The target was a type II toxin-antitoxin system HicA family toxin from Lactobacillaceae: MIIVEVKAKKVIKLLRDNGFKEVSVNGDHHKFANAEGIVTVVPYSQKGDTIYPGTLNAILKQTGLKNK

The starting binder was a 126-residue nanobody: EVQLVESGGGLVQAGDSLRLSCTASGRTSDILYMAWFRQAPGKEREFVSVINRIFGATDYADSVRGRFSISADSAKNTVYLQMNSLKPEDTAVYYCAVQFLGSNDSNDVLAGSFHWGQGTQVTVSS

Predicted complex (target, then binder):
């Protein structure tokens, strides 16, 4: 099993660099939104927590953050 | 449709270094993972290394950890494998591979489908 580990801090930075802000927190679910109303959830308790590939894929699909 | 072209293979001595390159063309905008696999004669294809091209995060097979280093140049759609301290057991055809965003719902990157290059031969003699 190969898990390419990405820390929540890196995901948060990507979101903030692209106009997303945290708008609510419910448990470990941190909801981010941009000015266009696009939303995603980053699940962490601490910013050093790992965001697993399935969740990363969902975040990238929901936000459209990818290179050409 | 994505096309992958590997280069940089060759014949070297044990202890030498080599750097492999792979350039993706065609459908490249949705590539999430770029990876290297290898296949030695008479063996199954095995994972070597992977990079998440968005976050730069990497992983390695235990057999190459500390000796090989994967990196990417996203502007050129290119992934590199720096292979140091080469051993005869590293002799194989090395394949570049890519995995698209959305093709894998699991936490194991290897569970997803890859698109493959044609491979480049690396031979390490004693």
């Amino acid at each position: 099993m190969i898990i390419v580990e990405v820390k929540a801090k890196k995901v948060i930075k990507l979101l903030r660099d692209n106009g997303f802000k945290e708008v609510s927190v419910n448990g470990d679910h941190h909801k981010f939104a941009n000015a266009e109303g696009i939303v995603t959830v980053v699940p962490y308790s601490q910013k050093g927590d790992t965001i697993y590939p399935g969740t990363l894929n969902a975040i990238l699909k929901q936000t459209g953050l990818k290179n050409k | 449709e994505v096309q992958l072209v590997e280069s940089g293979g060759g014949l070297v001595q044990a202890g030498d270094s080599l750097r492999l390159s792979c350039t993706a063309s065609g459908r490249t905008s949705d590539i999430l993972y770029m990876a290297w696999f290898r296949q030695a004669p008479g063996k199954e294809r095995e994972f070597v290394s992977v990079i998440n091209r968005i976050f730069g995060a990497t992983d390695y097979a235990d057999s190459v950890r500390g000796r090989f280093s994967i990196s990417a140049d996203s502007a050129k759609n290119t992934v590199y494998l720096q292979m140091n301290s080469l051993k005869p057991e590293d002799t194989a055809v090395y394949y570049c591979a890519v995995q698209f965003l959305g093709s894998n719902d699991s936490n194991d990157v290897l569970a997803g489908s890859f698109h493959w290059g044609q491979g480049t031969q690396v031979t390490v003699s004693s």

The site combined helical residues of the target (Lys10, Val11, Leu14, Pro53 to Asn57, Leu60 and Lys61) with loop residues (Ile2 to Val6, Tyr52 and Leu65 to Asn67). Numbering is sequential along each chain, with no antibody scheme applied. All structures and outcomes here were computed, and none was measured.

Each step made substitutions in the parent sequence, meaning the best binder so far, and was compared with it.

## Step 1: position 107

For the p.Asn107Val variant, binding probably deteriorated. Asn107 in CDR3 had rested against target Tyr52 and Pro53 and hydrogen-bonded to the backbone of target Gly54. Valine's side chain cannot make that bond, which may be why the variant could not be placed reliably.

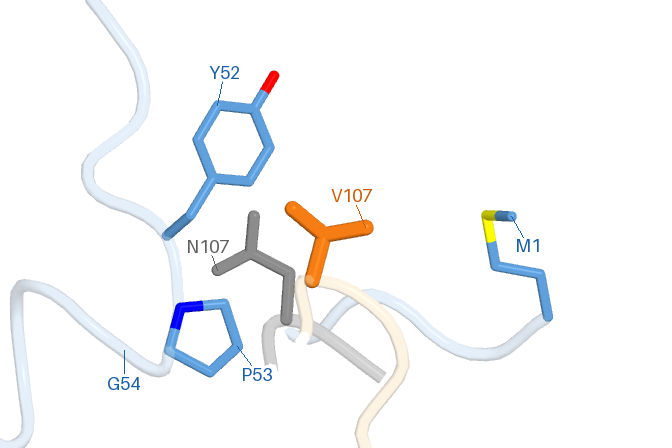
The p.Asn107Val substitution beside target Tyr52, Pro53 and Gly54, with the old side chain gray, the new one orange and target residues blue. The close-ups each come from a single predicted structure, whose polar contacts are dashed; the text follows the consensus of the predictions, so the two can differ.

## Step 2: positions 55 and 108

Applied together, p.Phe55Leu and p.Asp108Arg were predicted to be highly detrimental to binding. Phe55 in CDR2 had lain in a largely hydrophobic patch of target Val6, Lys10, Val11, Leu14, Leu56 and Leu60. Asp108 in CDR3 had touched target Met1 and hydrogen-bonded to the Ile2 backbone. No dependable pose emerged, and either the lost ring or the reversed charge could have been responsible.

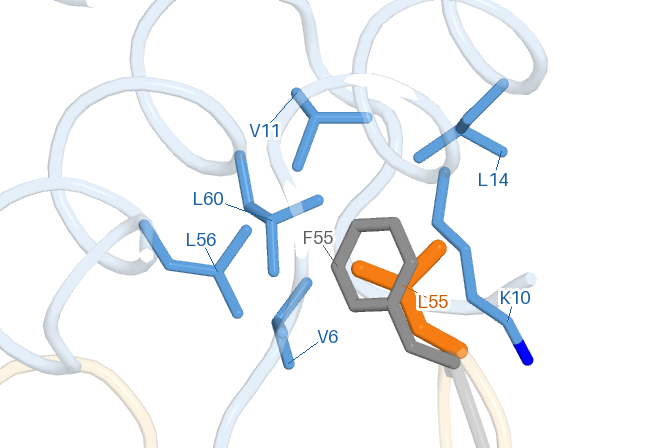
The p.Phe55Leu substitution among target Val6, Lys10, Val11, Leu14, Leu56 and Leu60.

## Step 3: position 33

Much weaker binding was computed for p.Tyr33Leu. Tyr33 in CDR1 had leaned on target Val4, and the variant had no well-defined binding mode. That modest contact hardly explains the loss; perhaps the ring also supported the binder's own loops.

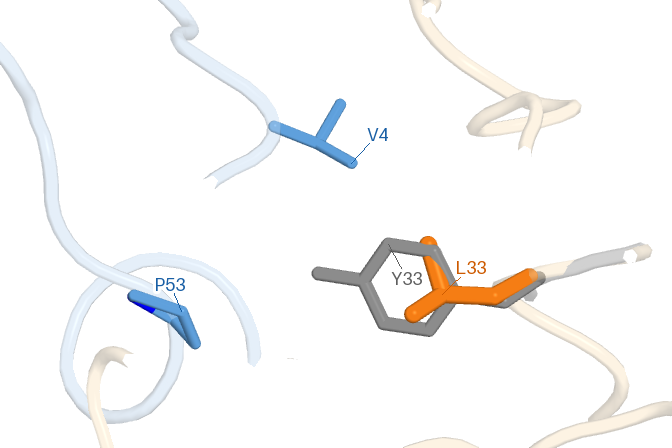
The p.Tyr33Leu substitution near target Val4 and Pro53.

## Step 4: positions 30 and 110

With p.Asp30Glu and p.Leu110Val, binding probably remained about the same. In CDR1, the salt bridge from Asp30 to target Lys66 became simple packing, while in CDR3 the smaller Val110 still reached target Ile2. The bridge appeared dispensable, and the parent sequence stayed.

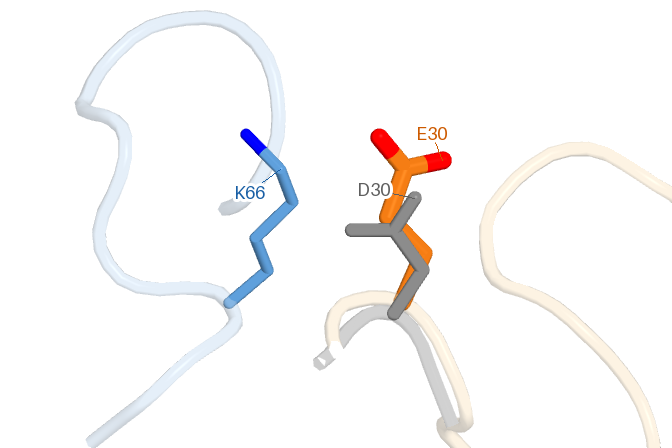
The p.Asp30Glu substitution beside target Lys66.

## Step 5: positions 52 and 104

The pair p.Asn52Leu and p.Asn104Thr was predicted to benefit binding greatly. Asn52 in CDR2 had only grazed target Val4 and Leu56, whereas leucine packed against both, a natural match for those aliphatic side chains. Thr104 in CDR3 kept the backbone hydrogen bond to target Asn57, and binder Gly102 added another. Binder Ile54 traded target Lys66 for Leu14 and Lys68, and Phe55 lost target Leu60.

The leucine offered the more obvious explanation, though neither substitution was tried alone. Both entered the parent sequence.

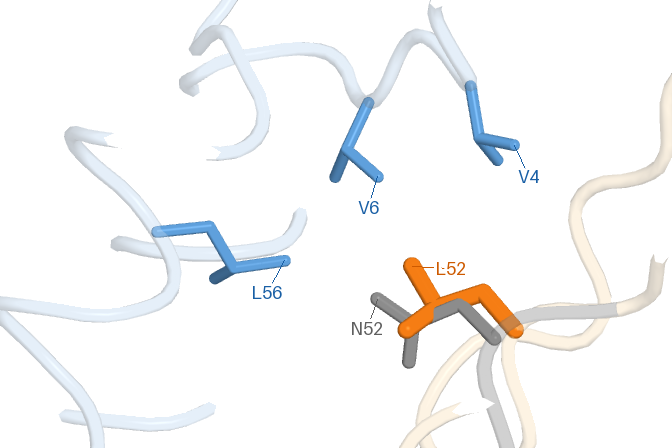
The p.Asn52Leu substitution beside target Val4, Val6 and Leu56.

## Step 6: four CDR3 positions

Essentially unaltered binding was computed for p.Phe100Leu, p.Leu101Ile, p.Asn107Asp and p.Asp108Asn together. Binder position 100 had no lasting target contact either way, and Ile101 kept target Leu60 and Lys66 but lost Asn57 and Lys61. The acid and amide exchanges preserved shape and the hydrogen bonds to the target backbone at Gly54 and Ile2, suggesting that hydrogen bonding mattered more here than charge. None was carried forward.

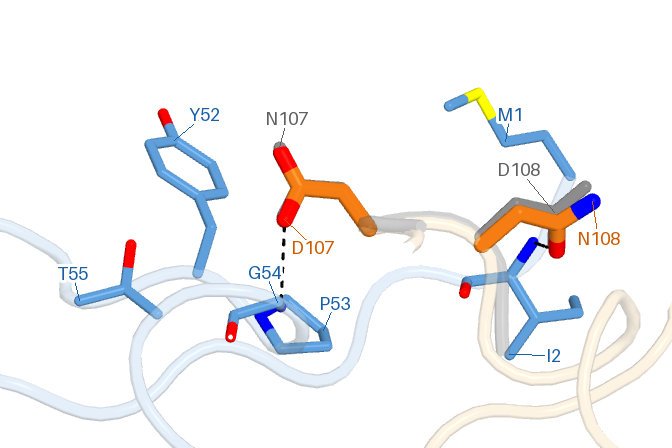
The p.Asn107Asp and p.Asp108Asn substitutions near target Met1, Ile2, Tyr52, Pro53 and Gly54.

## Step 7: positions 31, 101, 108 and 109

For the variant carrying p.Ile31Thr, p.Leu101Asp, p.Asp108Tyr and p.Val109Asp, binding probably deteriorated sharply. Ile31 in CDR1 had only brushed target Asn67, but Leu101 had covered target Asn57, Leu60, Lys61 and Lys66, and Val109 had packed against target Ile2 and Pro53. Carboxylates are costly to bury against nonpolar surfaces, and tyrosine removed the side chain that had bonded to the target's Ile2 backbone. With no credible pose, these causes could not be separated.

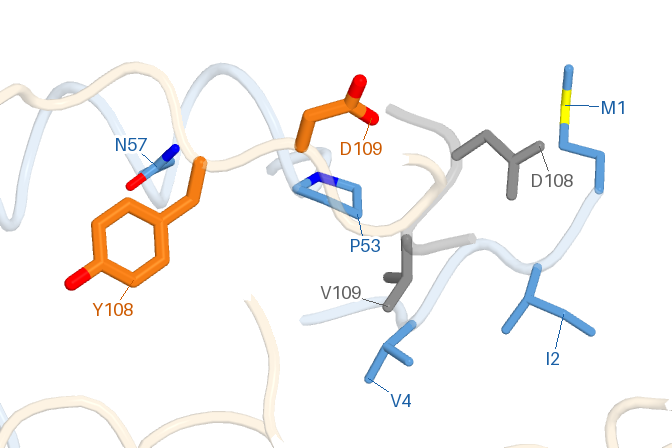
The p.Asp108Tyr and p.Val109Asp substitutions, laid onto the parent's pose, near target Met1, Ile2, Val4 and Pro53.

## Step 8: positions 52 and 55

Combining p.Leu52Phe and p.Phe55Lys was predicted to be severely detrimental to binding. The variant found no reliable placement. Phenylalanine may have crowded target Val4 and Leu56, where leucine had fitted, and lysine would have brought a positive charge into the hydrophobic patch beside target Lys10.

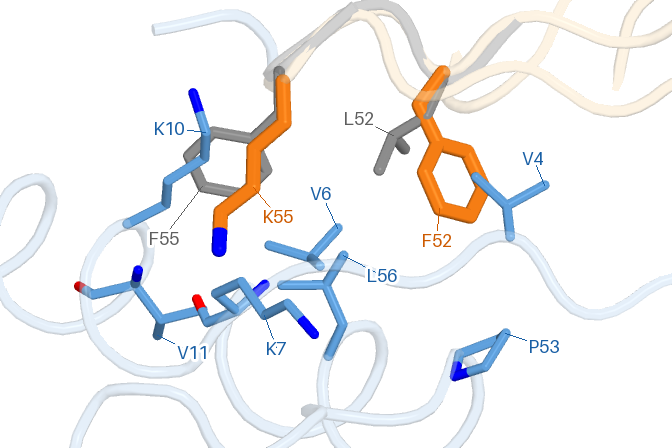
The p.Phe55Lys and p.Leu52Phe substitutions, laid onto the parent's pose, near target Val4, Val6, Lys10, Val11 and Leu56.

## Step 9: positions 55 and 59

Far weaker binding was computed for p.Phe55Tyr with p.Asp59Gln. Tyr55 hydrogen-bonded to the backbone of target Lys10 but lost target Val11 and Leu56. Gln59 in CDR2 stayed against target Ile2 and bonded to the Ile3 backbone, while binder Val109 lost target Ile2. The new bonds apparently did not repay the lost hydrophobic packing, although either substitution could have contributed.

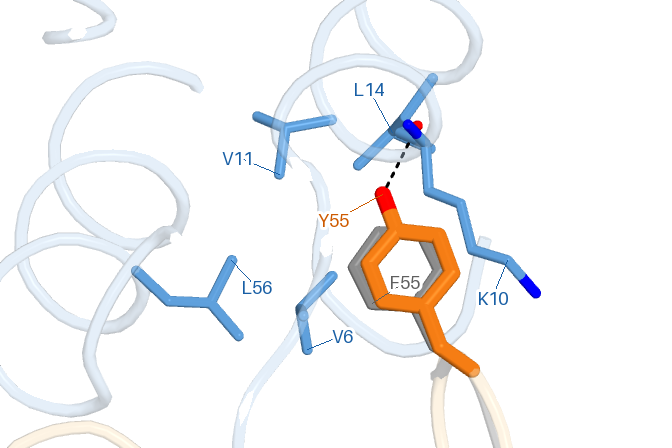
The p.Phe55Tyr substitution among target Val6, Lys10, Val11, Leu14 and Leu56.

## Step 10: position 50

For the p.Val50Leu variant, binding probably persisted with little change. Val50 in CDR2 had scarcely reached target Ile2 and Val4. The longer leucine packed against both, but binder Val109 lost target Ile2, perhaps cancelling the gain. The parent sequence was retained.

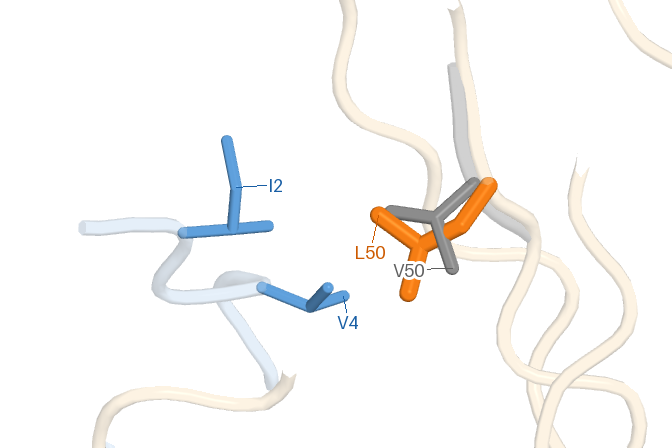
The p.Val50Leu substitution beside target Ile2 and Val4.

## Step 11: position 57

Applied alone, p.Ala57Asn was predicted to be beneficial for binding. The CDR2 alanine had made only glancing contact with target Val4, Glu5 and Val6, whereas asparagine reached the Glu5 backbone with a hydrogen bond. This seemingly outweighed the loss of peripheral contacts from binder Ser29 to target Asn67 and binder Ile54 to target Lys68. The substitution joined the parent sequence.

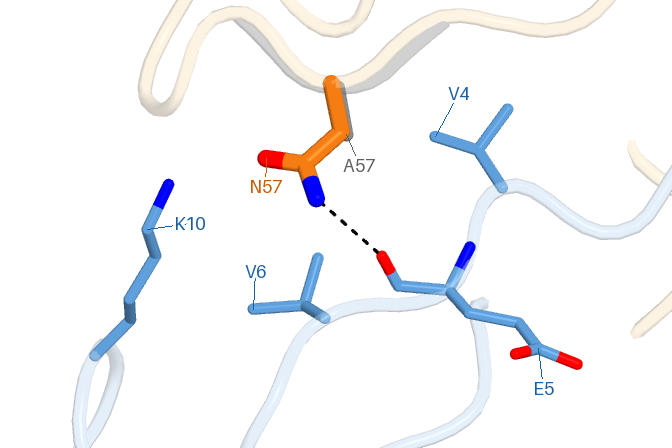
The p.Ala57Asn substitution beside target Val4, Glu5, Val6 and Lys10.

## Step 12: position 55

Much weaker binding was computed for p.Phe55Asn. The phenyl ring had covered target Val6, Lys10, Val11, Leu14 and Leu56, and without it the pose became uncertain. A small polar amide presumably could not fill that nonpolar patch, and here no second substitution shared the blame.

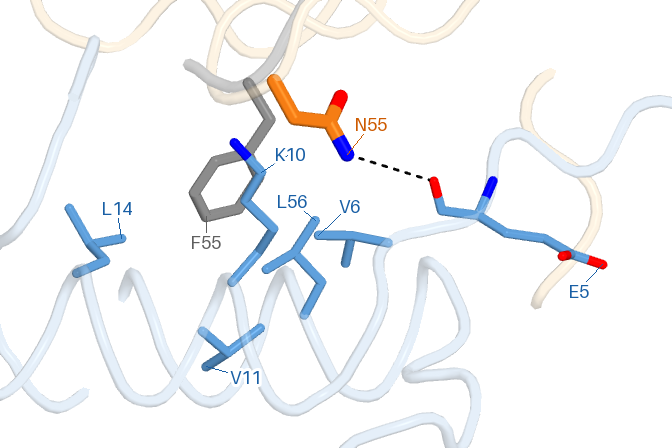
The p.Phe55Asn substitution among target Val6, Lys10, Val11, Leu14 and Leu56.

## Step 13: positions 52 and 54

With p.Leu52His and p.Ile54Met, binding probably deteriorated greatly. In CDR2, the more polar His52 kept target Leu56 but lost Val4, while Met54 added target Leu60 and Asn67 to the isoleucine's Leu14 and Lys66. Binder Gly102 lost its hydrogen bond to target Asn57, and binder Val109 left target Pro53. The methionine's wider reach may have come at the expense of how CDR3 sat, or the histidine may have been a poor fit.

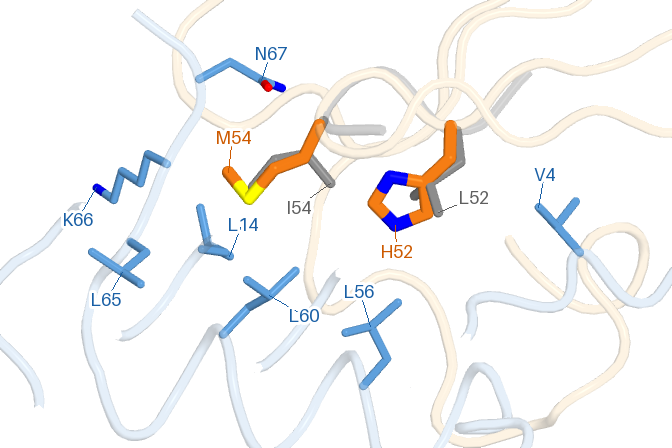
The p.Ile54Met and p.Leu52His substitutions near target Val4, Leu14, Leu56, Leu60, Lys66 and Asn67.

## Step 14: positions 57, 101, 103 and 113

Together, p.Asn57Tyr, p.Leu101Ile, p.Ser103Asp and p.Ser113Phe were predicted to benefit binding. Tyr57 gave up the bond to target Glu5 and packed against target Val4, Val6 and Lys10. Ile101 held target Leu60 and Lys61 and exchanged target Asn57 for Lys66. Asp103 and Phe113 in CDR3 made no persistent target contact.

Elsewhere, binder Asp59 bonded to the target's Val4 backbone, and Val109 and Leu110 gained target Ile3. The binder lost Asp30's salt bridge, Tyr33's contact with target Val4 and framework Phe47's with target Ile2. The broad tyrosine ring was a plausible contributor, but its effect was not isolated. All four entered the parent sequence.

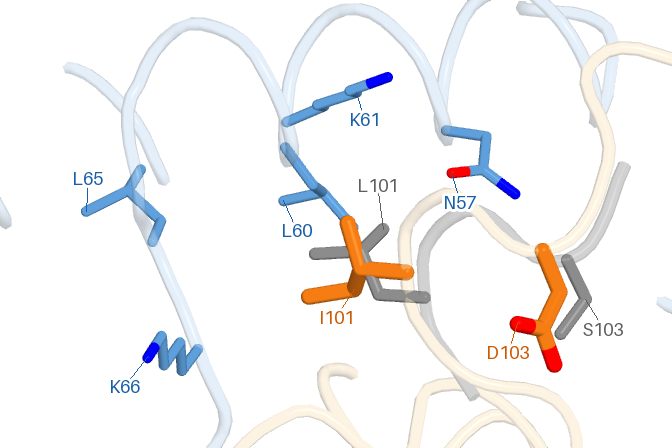
The p.Leu101Ile and p.Ser103Asp substitutions near target Asn57, Leu60, Lys61 and Lys66.

## Step 15: positions 29, 57, 100 and 101

Far weaker binding was computed for p.Ser29Asn, p.Tyr57Ser, p.Phe100Pro and p.Ile101Tyr together. Ser57 was too short to preserve the packing against target Val4, Val6 and Lys10, and Tyr101 kept only target Leu60. Binder positions 29 and 100 stayed marginal, though proline might have distorted CDR3. Binder Asp30 regained its salt bridge to target Lys66 without rescuing the variant.

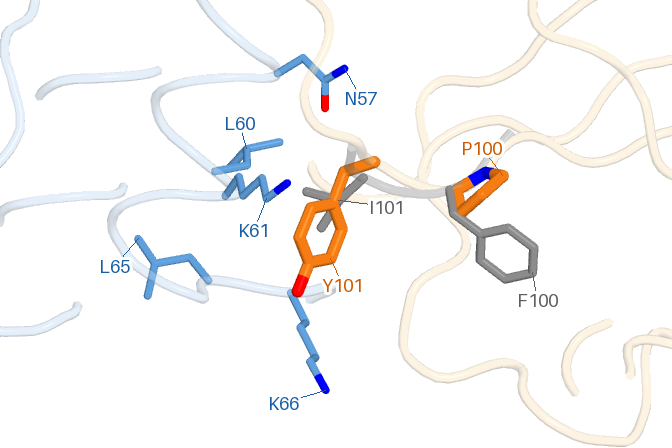
The p.Ile101Tyr and p.Phe100Pro substitutions near target Asn57, Leu60, Lys61 and Lys66.

## Step 16: position 55

For the p.Phe55Ile variant, binding probably deteriorated severely. Isoleucine kept target Val6, Lys10 and Leu14 and gained Val11, but lost Leu56. Binder Leu52 also left target Val4 and Leu56, and Tyr57 left target Lys10, despite gains by binder Tyr33 and Ile54. Hydrophobicity alone seemed insufficient: the flat ring probably helped seat its neighbours too.

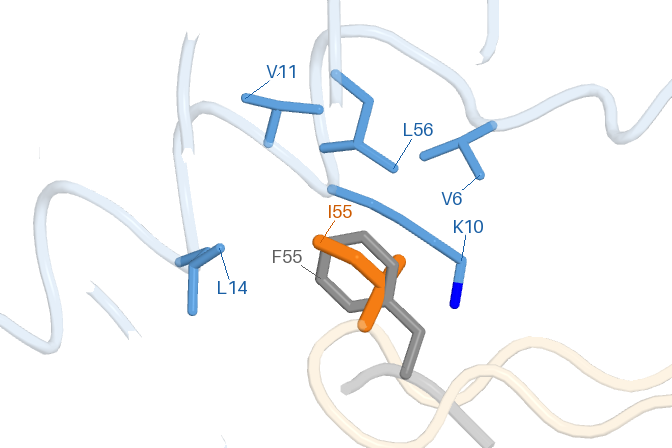
The p.Phe55Ile substitution among target Val6, Lys10, Val11, Leu14 and Leu56.

## Step 17: position 53

Applied to this parent sequence, p.Arg53Lys was predicted to be roughly neutral for binding. Arg53 in CDR2 had rested against target Asn67, which lysine only skimmed, while binder Leu32 gained target Asn57. This edge contact appeared to matter little, and the substitution was not kept.

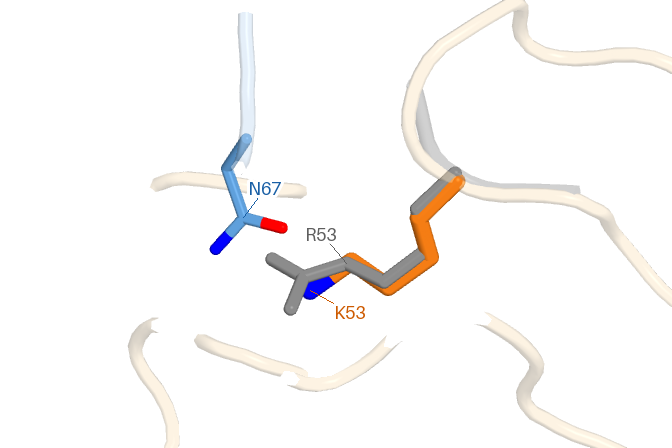
The p.Arg53Lys substitution beside target Asn67.

## The resulting design

The best design overall came from step 14, with a confidently modelled interface and predicted binding far better than the start's. It carried p.Asn52Leu, p.Ala57Tyr, p.Leu101Ile, p.Ser103Asp, p.Asn104Thr and p.Ser113Phe: EVQLVESGGGLVQAGDSLRLSCTASGRTSDILYMAWFRQAPGKEREFVSVILRIFGYTDYADSVRGRFSISADSAKNTVYLQMNSLKPEDTAVYYCAVQFIGDTDSNDVLAGFFHWGQGTQVTVSS

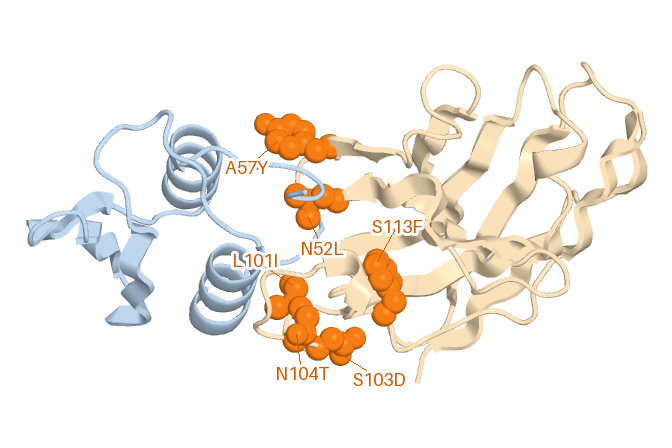
The final complex, with the target pale blue, the binder pale orange and side chains that differ from the start as orange spheres.

## What the target wants

The predictions favored a hydrophobic CDR2 face built around Phe55, against target Val6, Lys10, Leu14 and Leu56. Beside it, they favored Leu52 against target Val4 and Leu56, and a position 57 side chain long enough to engage the target's N-terminal segment, either asparagine by hydrogen bonding or tyrosine by packing.

In CDR3, the favored designs had leucine or isoleucine at 101 over target Leu60, small hydrophobic residues at 109 and 110 against target Ile2 or Ile3, and backbone hydrogen bonds from 102 and 104 to target Asn57. Position 107 appeared to need a hydrogen-bonding partner for target Gly54, such as asparagine or aspartate.

On single-substitution evidence, the predictions argued against asparagine or isoleucine at binder position 55, leucine at 33 and valine at 107. Other replacements of Phe55, rings at 52 and acids at 101 or 109 were disfavored only in combinations. Throughout, the models rewarded well-fitted nonpolar packing more consistently than an added hydrogen bond or salt bridge.